# A helical minibinder against gamma-glutamylcyclotransferase

A loop tyrosine lies at the heart of this site on a Burkholderiaceae gamma-glutamylcyclotransferase, beside a glutamate-rich stretch. A 63-residue minibinder meets it mainly through helix 1. All structures and outcomes here are model predictions, and none comes from an experiment.

Target: MTTAMHDTSGIGEGNEGGDHEAARDDACHAFVYGTLRAGEINDMRLAAARHGIAAPIYVGTTSLGGRLYDFGAYPGMVLARADEGGASRVVGDVYRIPAALVPVLDEIEEVYPGEPGRFVREVHEVECGGTTYACIVYPVSESAVVRLPRIDGGDWVAYRRARDGADTSGVSGAPAISEDASRKALNERQAS

Starting binder: PSPAAAAARRYRYREYRRLLRYAILKSGDPEAVLREFKRLLAEADGDFTDEDAEQMFNEVRAL

Computed backbone of the complex, before any changes:
Amino acid sequence: MTTAMHDTSGIGEGNEGGDHEAARDDACHAFVYGTLRAGEINDMRLAAARHGIAAPIYVGTTSLGGRLYDFGAYPGMVLARADEGGASRVVGDVYRIPAALVPVLDEIEEVYPGEPGRFVREVHEVECGGTTYACIVYPVSESAVVRLPRIDGGDWVAYRRARDGADTSGVSGAPAISEDASRKALNERQAS
Amino acid sequence: PSPAAAAARRYRYREYRRLLRYAILKSGDPEAVLREFKRLLAEADGDFTDEDAEQMFNEVRAL
């Protein structure tokens, strides 16, 4: 069970040495590892544009300790616990984002106050280019990934392209609705 | 239905809506996506009707 109920003050306040936009109280950072990445179906830059929100600023690509799993249409990352060796890494992009974008990301990831969901919003330190950022991250729990295929390279974009080719049009009308939802619903009984 | 069954149904509803959103984002024809989604959902999960699929569709459009 991920209790991860950190204070919601996830809005960033840092001054970043390599990124000289004036850090006003409405900016923060995100580490995105799956469908929110550039060129993926939920590309965060396109989501911001659809909502009239200022474009996220790419900081860099790095990794975070954890394991990545394949839910079919999207991945889920389980963060490394402190007592794990930390050898497994998940590749992701760090962005500086307007705080106004966070509710949009929550909606995309189906994160709702007081309701259990597949993803949770947490803040974690992410090292990128010699700088450490407090990043919004959307991990999943250990229980959510039972019996799912592991993505050993930890890189969703590389994995998805190898699995599906560069073009995703061949997956039309074939979401893994029954298998994925049924398994998660059974697991959810224990969490409530 | 029990509170646990209702919660499980709400969870499945949100997951199906997420998959519908992905399909719409890939397609230039959302209405064709909705028709196919209704067919697949009815085959996959008898707890959900065409009206449920239409509600999901309307909600996805608001995003």
């Amino acid at each position: 069970m991920t209790t991860a109920m950190h204070d919601t003050s996830g809005i960033g306040e840092g001054n970043e040495g390599g990124d000289h936009e004036a850090a006003r109280d409405d900016a923060c950072h995100a580490f995105v590892y799956g469908t929110l990445r550039a060129g993926e179906i939920n590309d965060m830059r396109l989501a911001a544009a659809r909502h009239g929100i200022a474009a996220p600023i790419y900081v860099g690509t790095t990794s975070l300790g954890g394991r990545l799993y394949d839910f079919g249409a999207y991945p889920g990352m389980v963060l490394a616990r402190a007592d794990e060796g930390g050898a497994s890494r998940v590749v992701g992009d760090v962005y500086r984002i307007p705080a106004a974008l966070v509710p949009v990301l929550d909606e995309i990831e189906e994160v709702y106050p007081g309701e259990p969901g597949r993803f949770v919003r947490e803040v974690h330190e992410v090292e990128c280019g010699g700088t450490t950022y407090a990043c919004i991250v959307y991990p999943v729990s250990e229980s959510a990934v039972v019996r799912l295929p592991r993505i050993d390279g930890g890189d969703w974009v590389a994995y998805r392209r190898a699995r599906d080719g560069a073009d995703t049009s061949g997956v039309s009308g074939a979401p893994a609705i029954s298998e994925d939802a049924s398994r998660k619903a059974l697991n959810e009984r224990q969490a409530s | 239905p029990s509170p646990a069954a209702a919660a499980a149904r709400r969870y499945r509803y949100r997951e199906y809506r997420r998959l519908l959103r992905y399909a719409i984002l890939k397609s230039g024809d959302p209405e064709a996506v909705l028709r196919e989604f209704k067919r697949l959902l009815a085959e996959a999960d008898g707890d959900f009707t065409d009206e449920d699929a239409e509600q999901m569709f309307n909600e996805v459009r608001a995003l």

Each mutant is made from, and compared with, the best design so far: the incumbent.

## Helix 1 and the target's loops

With p.Arg21Gln, the design is expected to be a much weaker binder. The binder's Arg21 sits near the like-charged target Arg50, so a neutral residue might seem helpful, yet the mutant cannot be placed reliably. The starting contacts do not explain this.

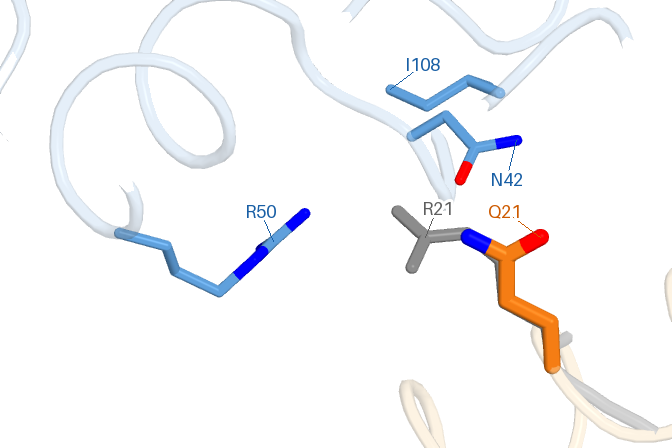
Mutant p.Arg21Gln overlaid on the incumbent's pose, with the old side chain gray, the new one orange, and target Asn42, Arg50 and Ile108 blue. Here and below, any dashes link polar atoms that lie close in one sampled model; a bond that most other predictions lack is treated as absent in the text.

The change p.Lys26Ile is expected to give a weaker binder. Isoleucine keeps lysine's contact with target Ile41 and adds Gly170 and Val171, while binder Ala23 meets target Pro175 in a shifted pose. The extra packing apparently cannot make up for losing the long, charged side chain.

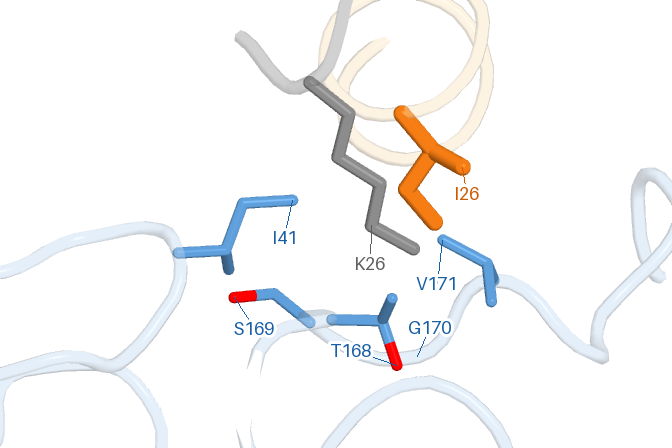
The p.Lys26Ile change beside target Ile41, Gly170 and Val171.

A much weaker binder is expected from p.Arg17Tyr. Arginine forms a salt bridge with target Glu110 and a hydrogen bond to Tyr112, whereas the mutant finds no dependable pose. A rigid, neutral ring probably suits this acidic spot poorly.

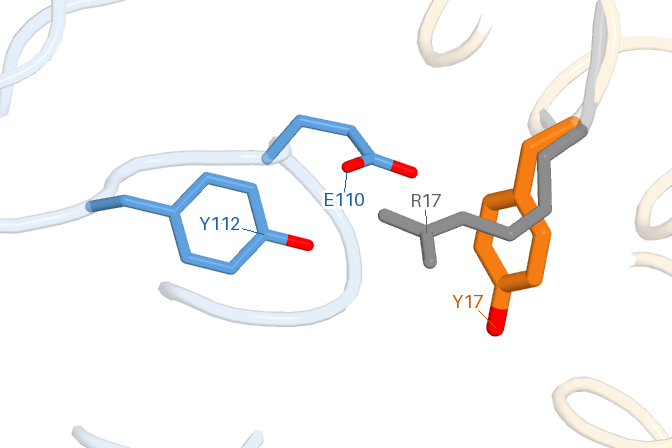
Mutant p.Arg17Tyr overlaid on the incumbent's pose, near target Glu110 and Tyr112.

Mutant p.Arg18Lys is expected to be a weaker binder. Lysine retains the salt bridge to target Glu109 and the packing against Tyr74 and Glu110, but loses Phe119 and the hydrogen bond to the Glu109 backbone. Arginine's flat guanidinium group seems to offer more than charge.

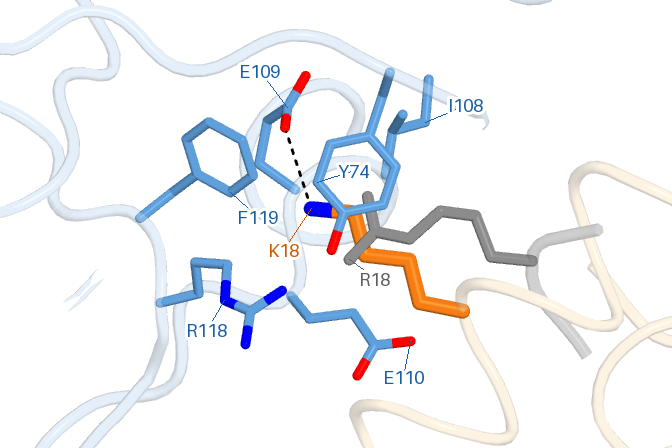
The p.Arg18Lys change among target Tyr74, Glu109, Glu110 and Phe119.

For p.Lys26Gln, the expectation is a weaker binder. Glutamine still lies against target Ile41 and adds Val171 as the pose moves. Polar and nonpolar replacements both fall short, suggesting that lysine's charge or reach matters.

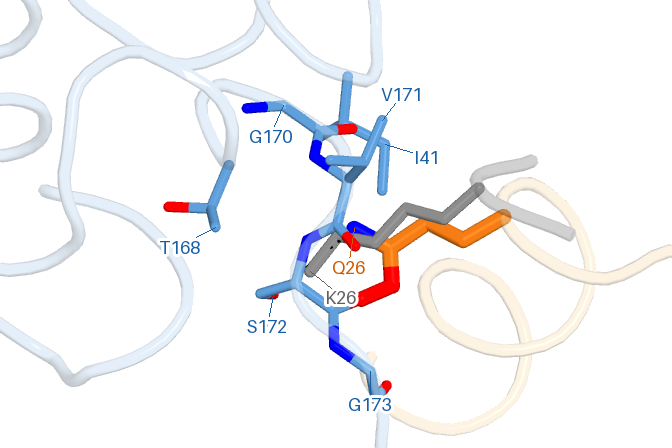
The p.Lys26Gln change near target Ile41 and Val171.

## The interface edges and helix 2

Together, p.Tyr11Phe + p.Leu63Ile are expected to make a stronger binder. On helix 1, phenylalanine keeps tyrosine's packing against target Gly117 and Arg118 but gives up the hydrogen bond to Arg118. At the C-terminus, isoleucine preserves the backbone hydrogen bond to target His51 and the contact with Glu107. The pose adjusts, bringing binder Leu40 against target Ile177. Neither change can be credited alone, and both enter the incumbent.

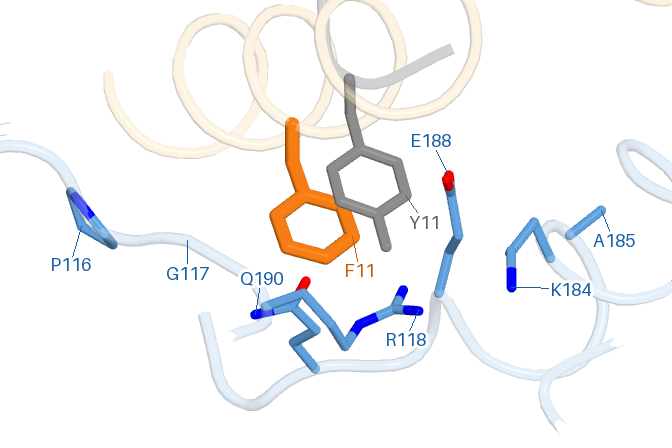
The p.Tyr11Phe change beside target Pro116, Gly117 and Arg118.

Mutant p.Ala44Tyr is expected to be a comparable binder and is not kept. This helix 2 alanine only grazes target Ala181, and tyrosine merely brushes Ser182. The position seems too peripheral for a large ring to help.

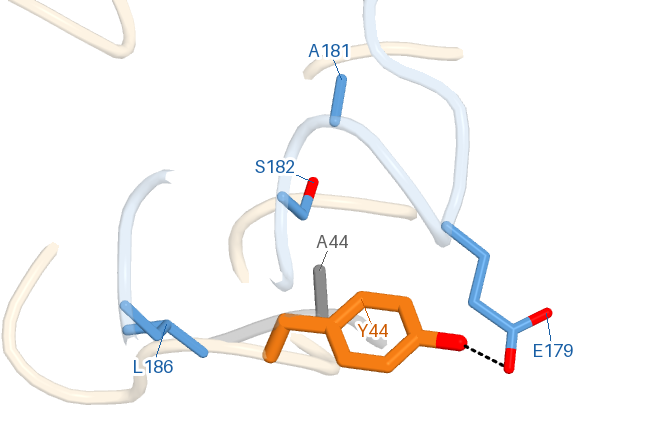
The p.Ala44Tyr change near target Ala181 and Ser182.

With p.Leu40Ser, expected binding is essentially unchanged, so leucine stays. Leucine rests on target Pro175 and Ile177, while serine contacts Ala176 instead. Hydrophobic bulk appears dispensable at this point on helix 2.

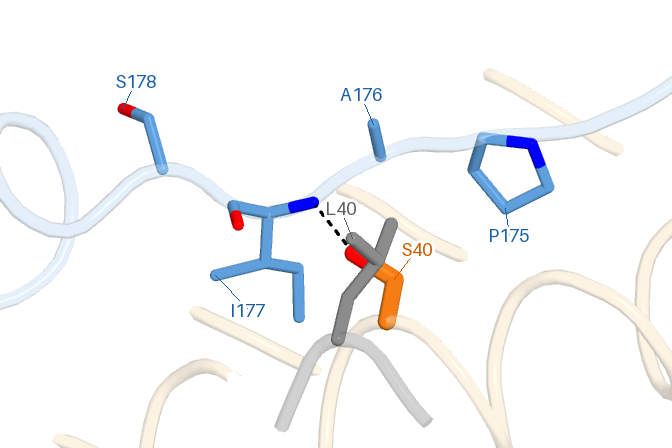
The p.Leu40Ser change beside target Pro175, Ala176 and Ile177.

The pair p.Arg21Lys + p.Phe37Ala is expected to yield a weaker binder. In the incumbent, Arg21 hydrogen-bonds to target Asn42 and leans on Ile108; lysine only skims Glu107, Ile108 and Glu110. On helix 2, alanine loses phenylalanine's contact with target Ile177. The pose shifts, and binder Arg17, Leu40 and Ile63 lose their links to target Tyr112, Ile177 and His51, respectively. Either change, or both, could be responsible.

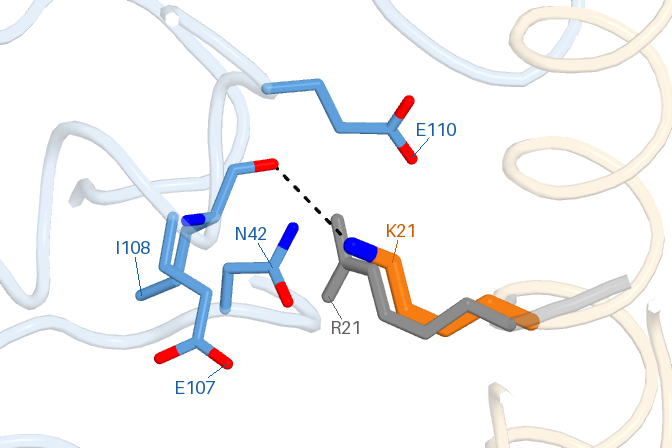
The p.Arg21Lys change among target Asn42, Glu107, Ile108 and Glu110.

## Around target Tyr74 and Ile177

A weaker binder is expected from p.Glu15Tyr. This helix 1 glutamate hydrogen-bonds to target Tyr74 and forms a salt bridge with Arg118. Tyrosine simply packs against Tyr74 in an altered pose, so the lost polar pairing is a likely cause.

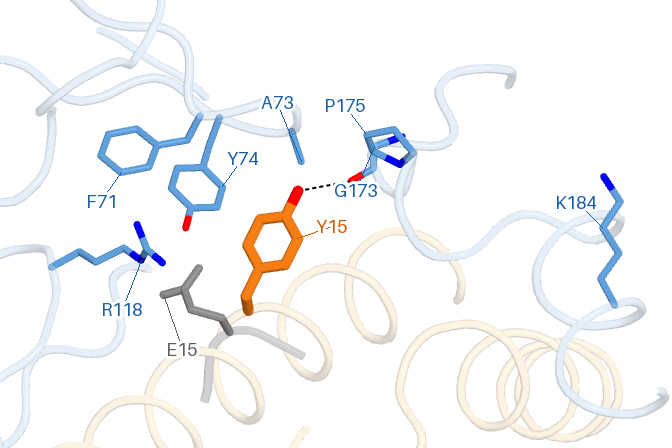
The p.Glu15Tyr change near target Tyr74, Arg118 and Lys184.

On the current incumbent, p.Arg18Lys is again expected to be a weaker binder. Contacts with target Tyr74 and Glu110 survive, but Phe119 packing and, this time, the Glu109 salt bridge disappear. The preference for arginine holds in both backgrounds.

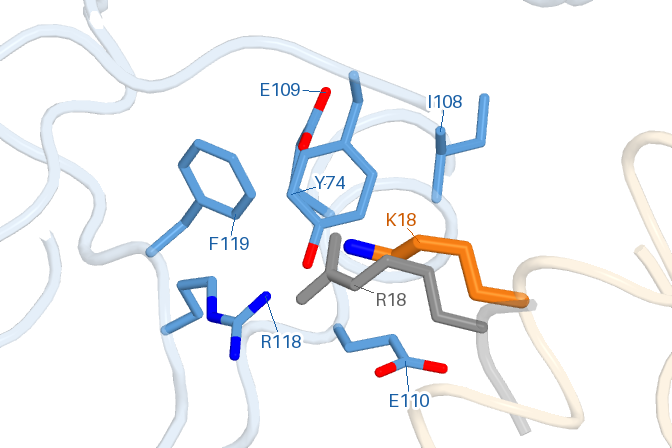
The p.Arg18Lys change beside target Tyr74, Glu109, Glu110 and Phe119.

Mutant p.Leu40Glu is expected to bind about as well as the incumbent, which stays. Glutamate keeps the contact with target Ile177 but not Pro175, and binder Tyr16 also reaches Ile177. Position 40 seems to tolerate even a charge.

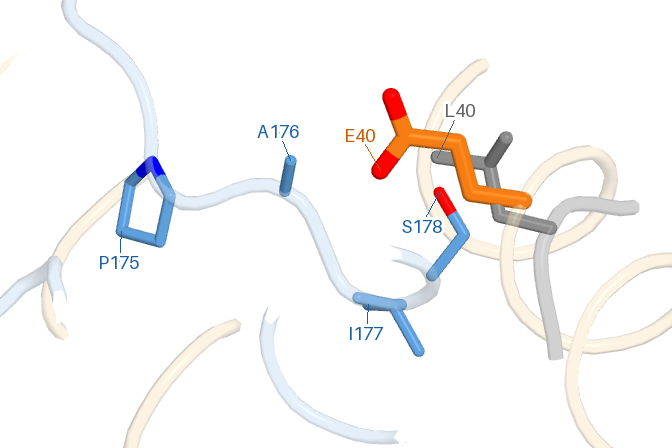
The p.Leu40Glu change near target Pro175 and Ile177.

With p.Arg18Asn, a much weaker binder is expected. No reliable pose emerges to replace arginine's contacts with target Tyr74, Glu109, Glu110 and Phe119. Asparagine lacks both the reach and the charge that lysine largely preserves, which may explain the steeper drop.

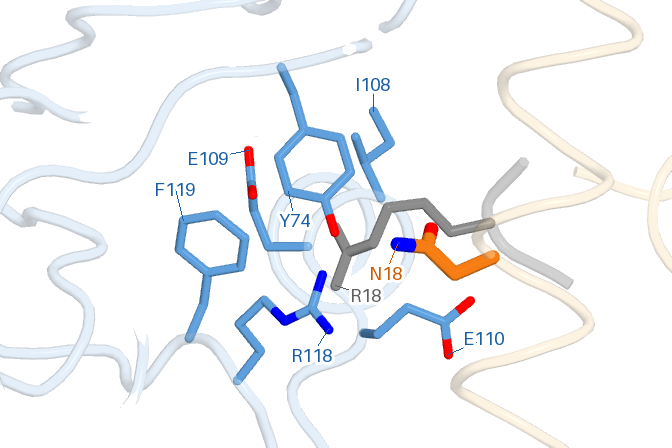
The p.Arg18Asn change with target Tyr74, Glu109, Glu110 and Phe119.

The combination p.Glu15Ala + p.Ile63Leu is expected to be a much weaker binder. Alanine loses glutamate's hold on target Tyr74 and Arg118, while the terminal leucine keeps Glu107 but loses the backbone bond to His51. Binder Phe11 also leaves target Arg118, though binder Arg18 gains a salt bridge to target Glu110. Losing the glutamate plausibly matters, given its earlier replacement, but the two effects are not separated here.

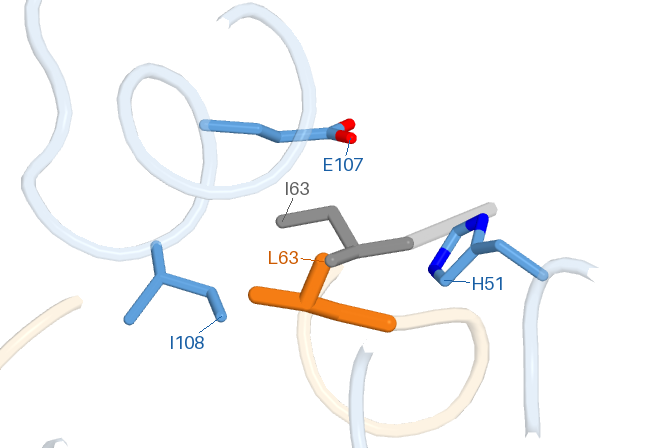
The p.Ile63Leu change beside target His51, Glu107 and Ile108.

For p.Leu19Gln, the expectation is a weaker binder. This helix 1 leucine lies against target Asp180, whereas glutamine meets Ile177. As the pose shifts, binder Tyr16 gains target Ile177, but binder Arg18 loses its salt bridge to target Glu109. The cost may therefore be indirect, paid by a neighbour.

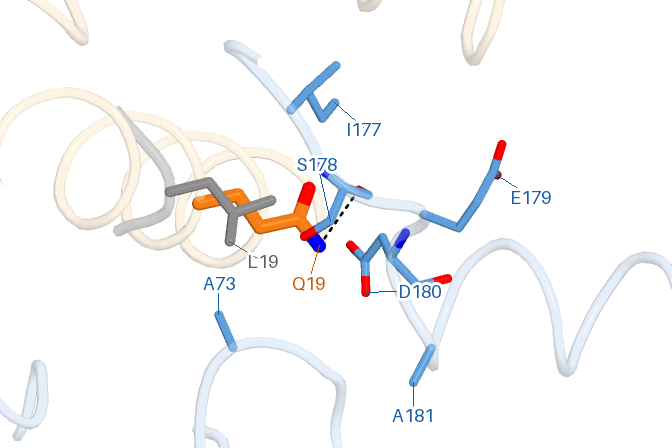
The p.Leu19Gln change near target Ile177 and Asp180.

## Facing target Glu110 and Tyr112

Mutant p.Arg17Lys is expected to be a stronger binder and becomes the incumbent. Lysine keeps both the salt bridge to target Glu110 and the hydrogen bond to Tyr112, so a flexible cation seems sufficient here. Further along helix 1, Arg21 and Tyr22 lose hydrogen bonds to target Asn42. These contacts leave the gain unexplained.

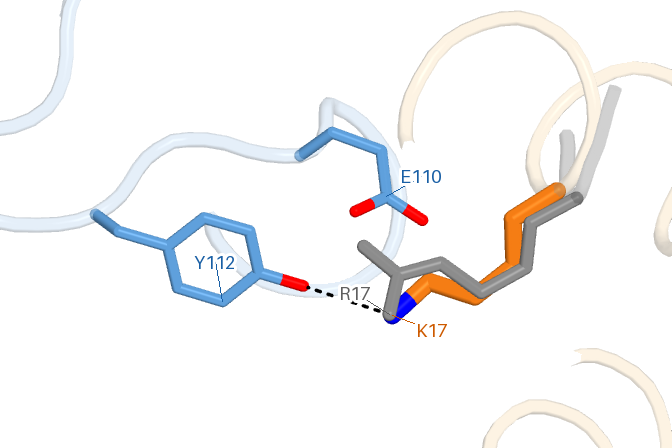
The p.Arg17Lys change beside target Glu110 and Tyr112.

A stronger binder is expected from p.Arg14His, which is also kept. Histidine retains packing against target Glu110 and Tyr112, and trades arginine's Glu115 salt bridge and Pro116 backbone bond for a hydrogen bond to Glu110. Nearby on helix 1, Arg10 and Phe11 now touch target Pro116, and Lys17 packs against target Glu110. The compact ring may let helix and loop fit more closely.

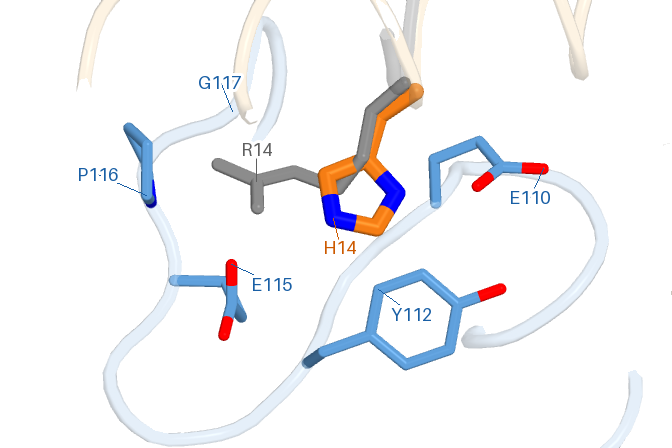
The p.Arg14His change among target Glu110, Tyr112, Glu115 and Pro116.

## The whole interface

The best design carries p.Tyr11Phe + p.Arg14His + p.Arg17Lys + p.Leu63Ile and is expected to be a much stronger binder than the start, with a confidently predicted interface.

Final binder: PSPAAAAARRFRYHEYKRLLRYAILKSGDPEAVLREFKRLLAEADGDFTDEDAEQMFNEVRAI

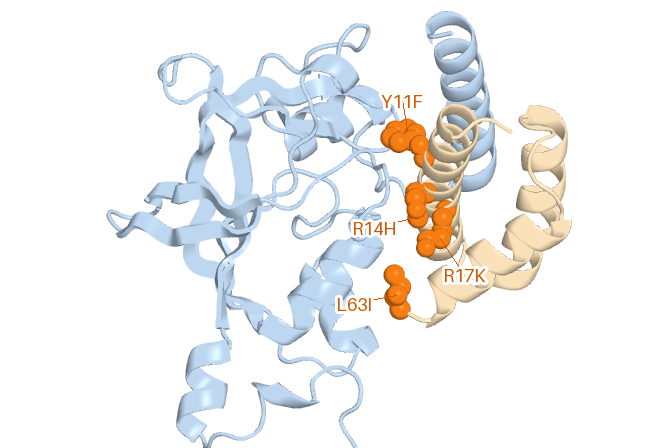
The final complex, with the target pale blue, the binder pale orange, and side chains that differ from the start as orange spheres.

The predictions favor a binder whose first helix carries the interface with closely matched charges. Position 18 calls for arginine, spanning target Tyr74, Glu109 and Phe119, and position 15 for glutamate, linking target Tyr74 and Arg118. Facing target Glu110 and Tyr112, histidine at 14 and lysine at 17 each do better than arginine. The binder's Leu19, Arg21 and Lys26 are worth keeping, while its Phe11 and Ile63 are supported only as a pair. Binder Tyr22 and Leu25 cover target Ile41 but remain untested.

The predictions argue against neutral replacements at binder positions 15, 17, 18, 21 and 26, and against treating lysine and arginine as interchangeable. On helix 2, positions 40 and 44 tolerate the changes tried but gain nothing from them.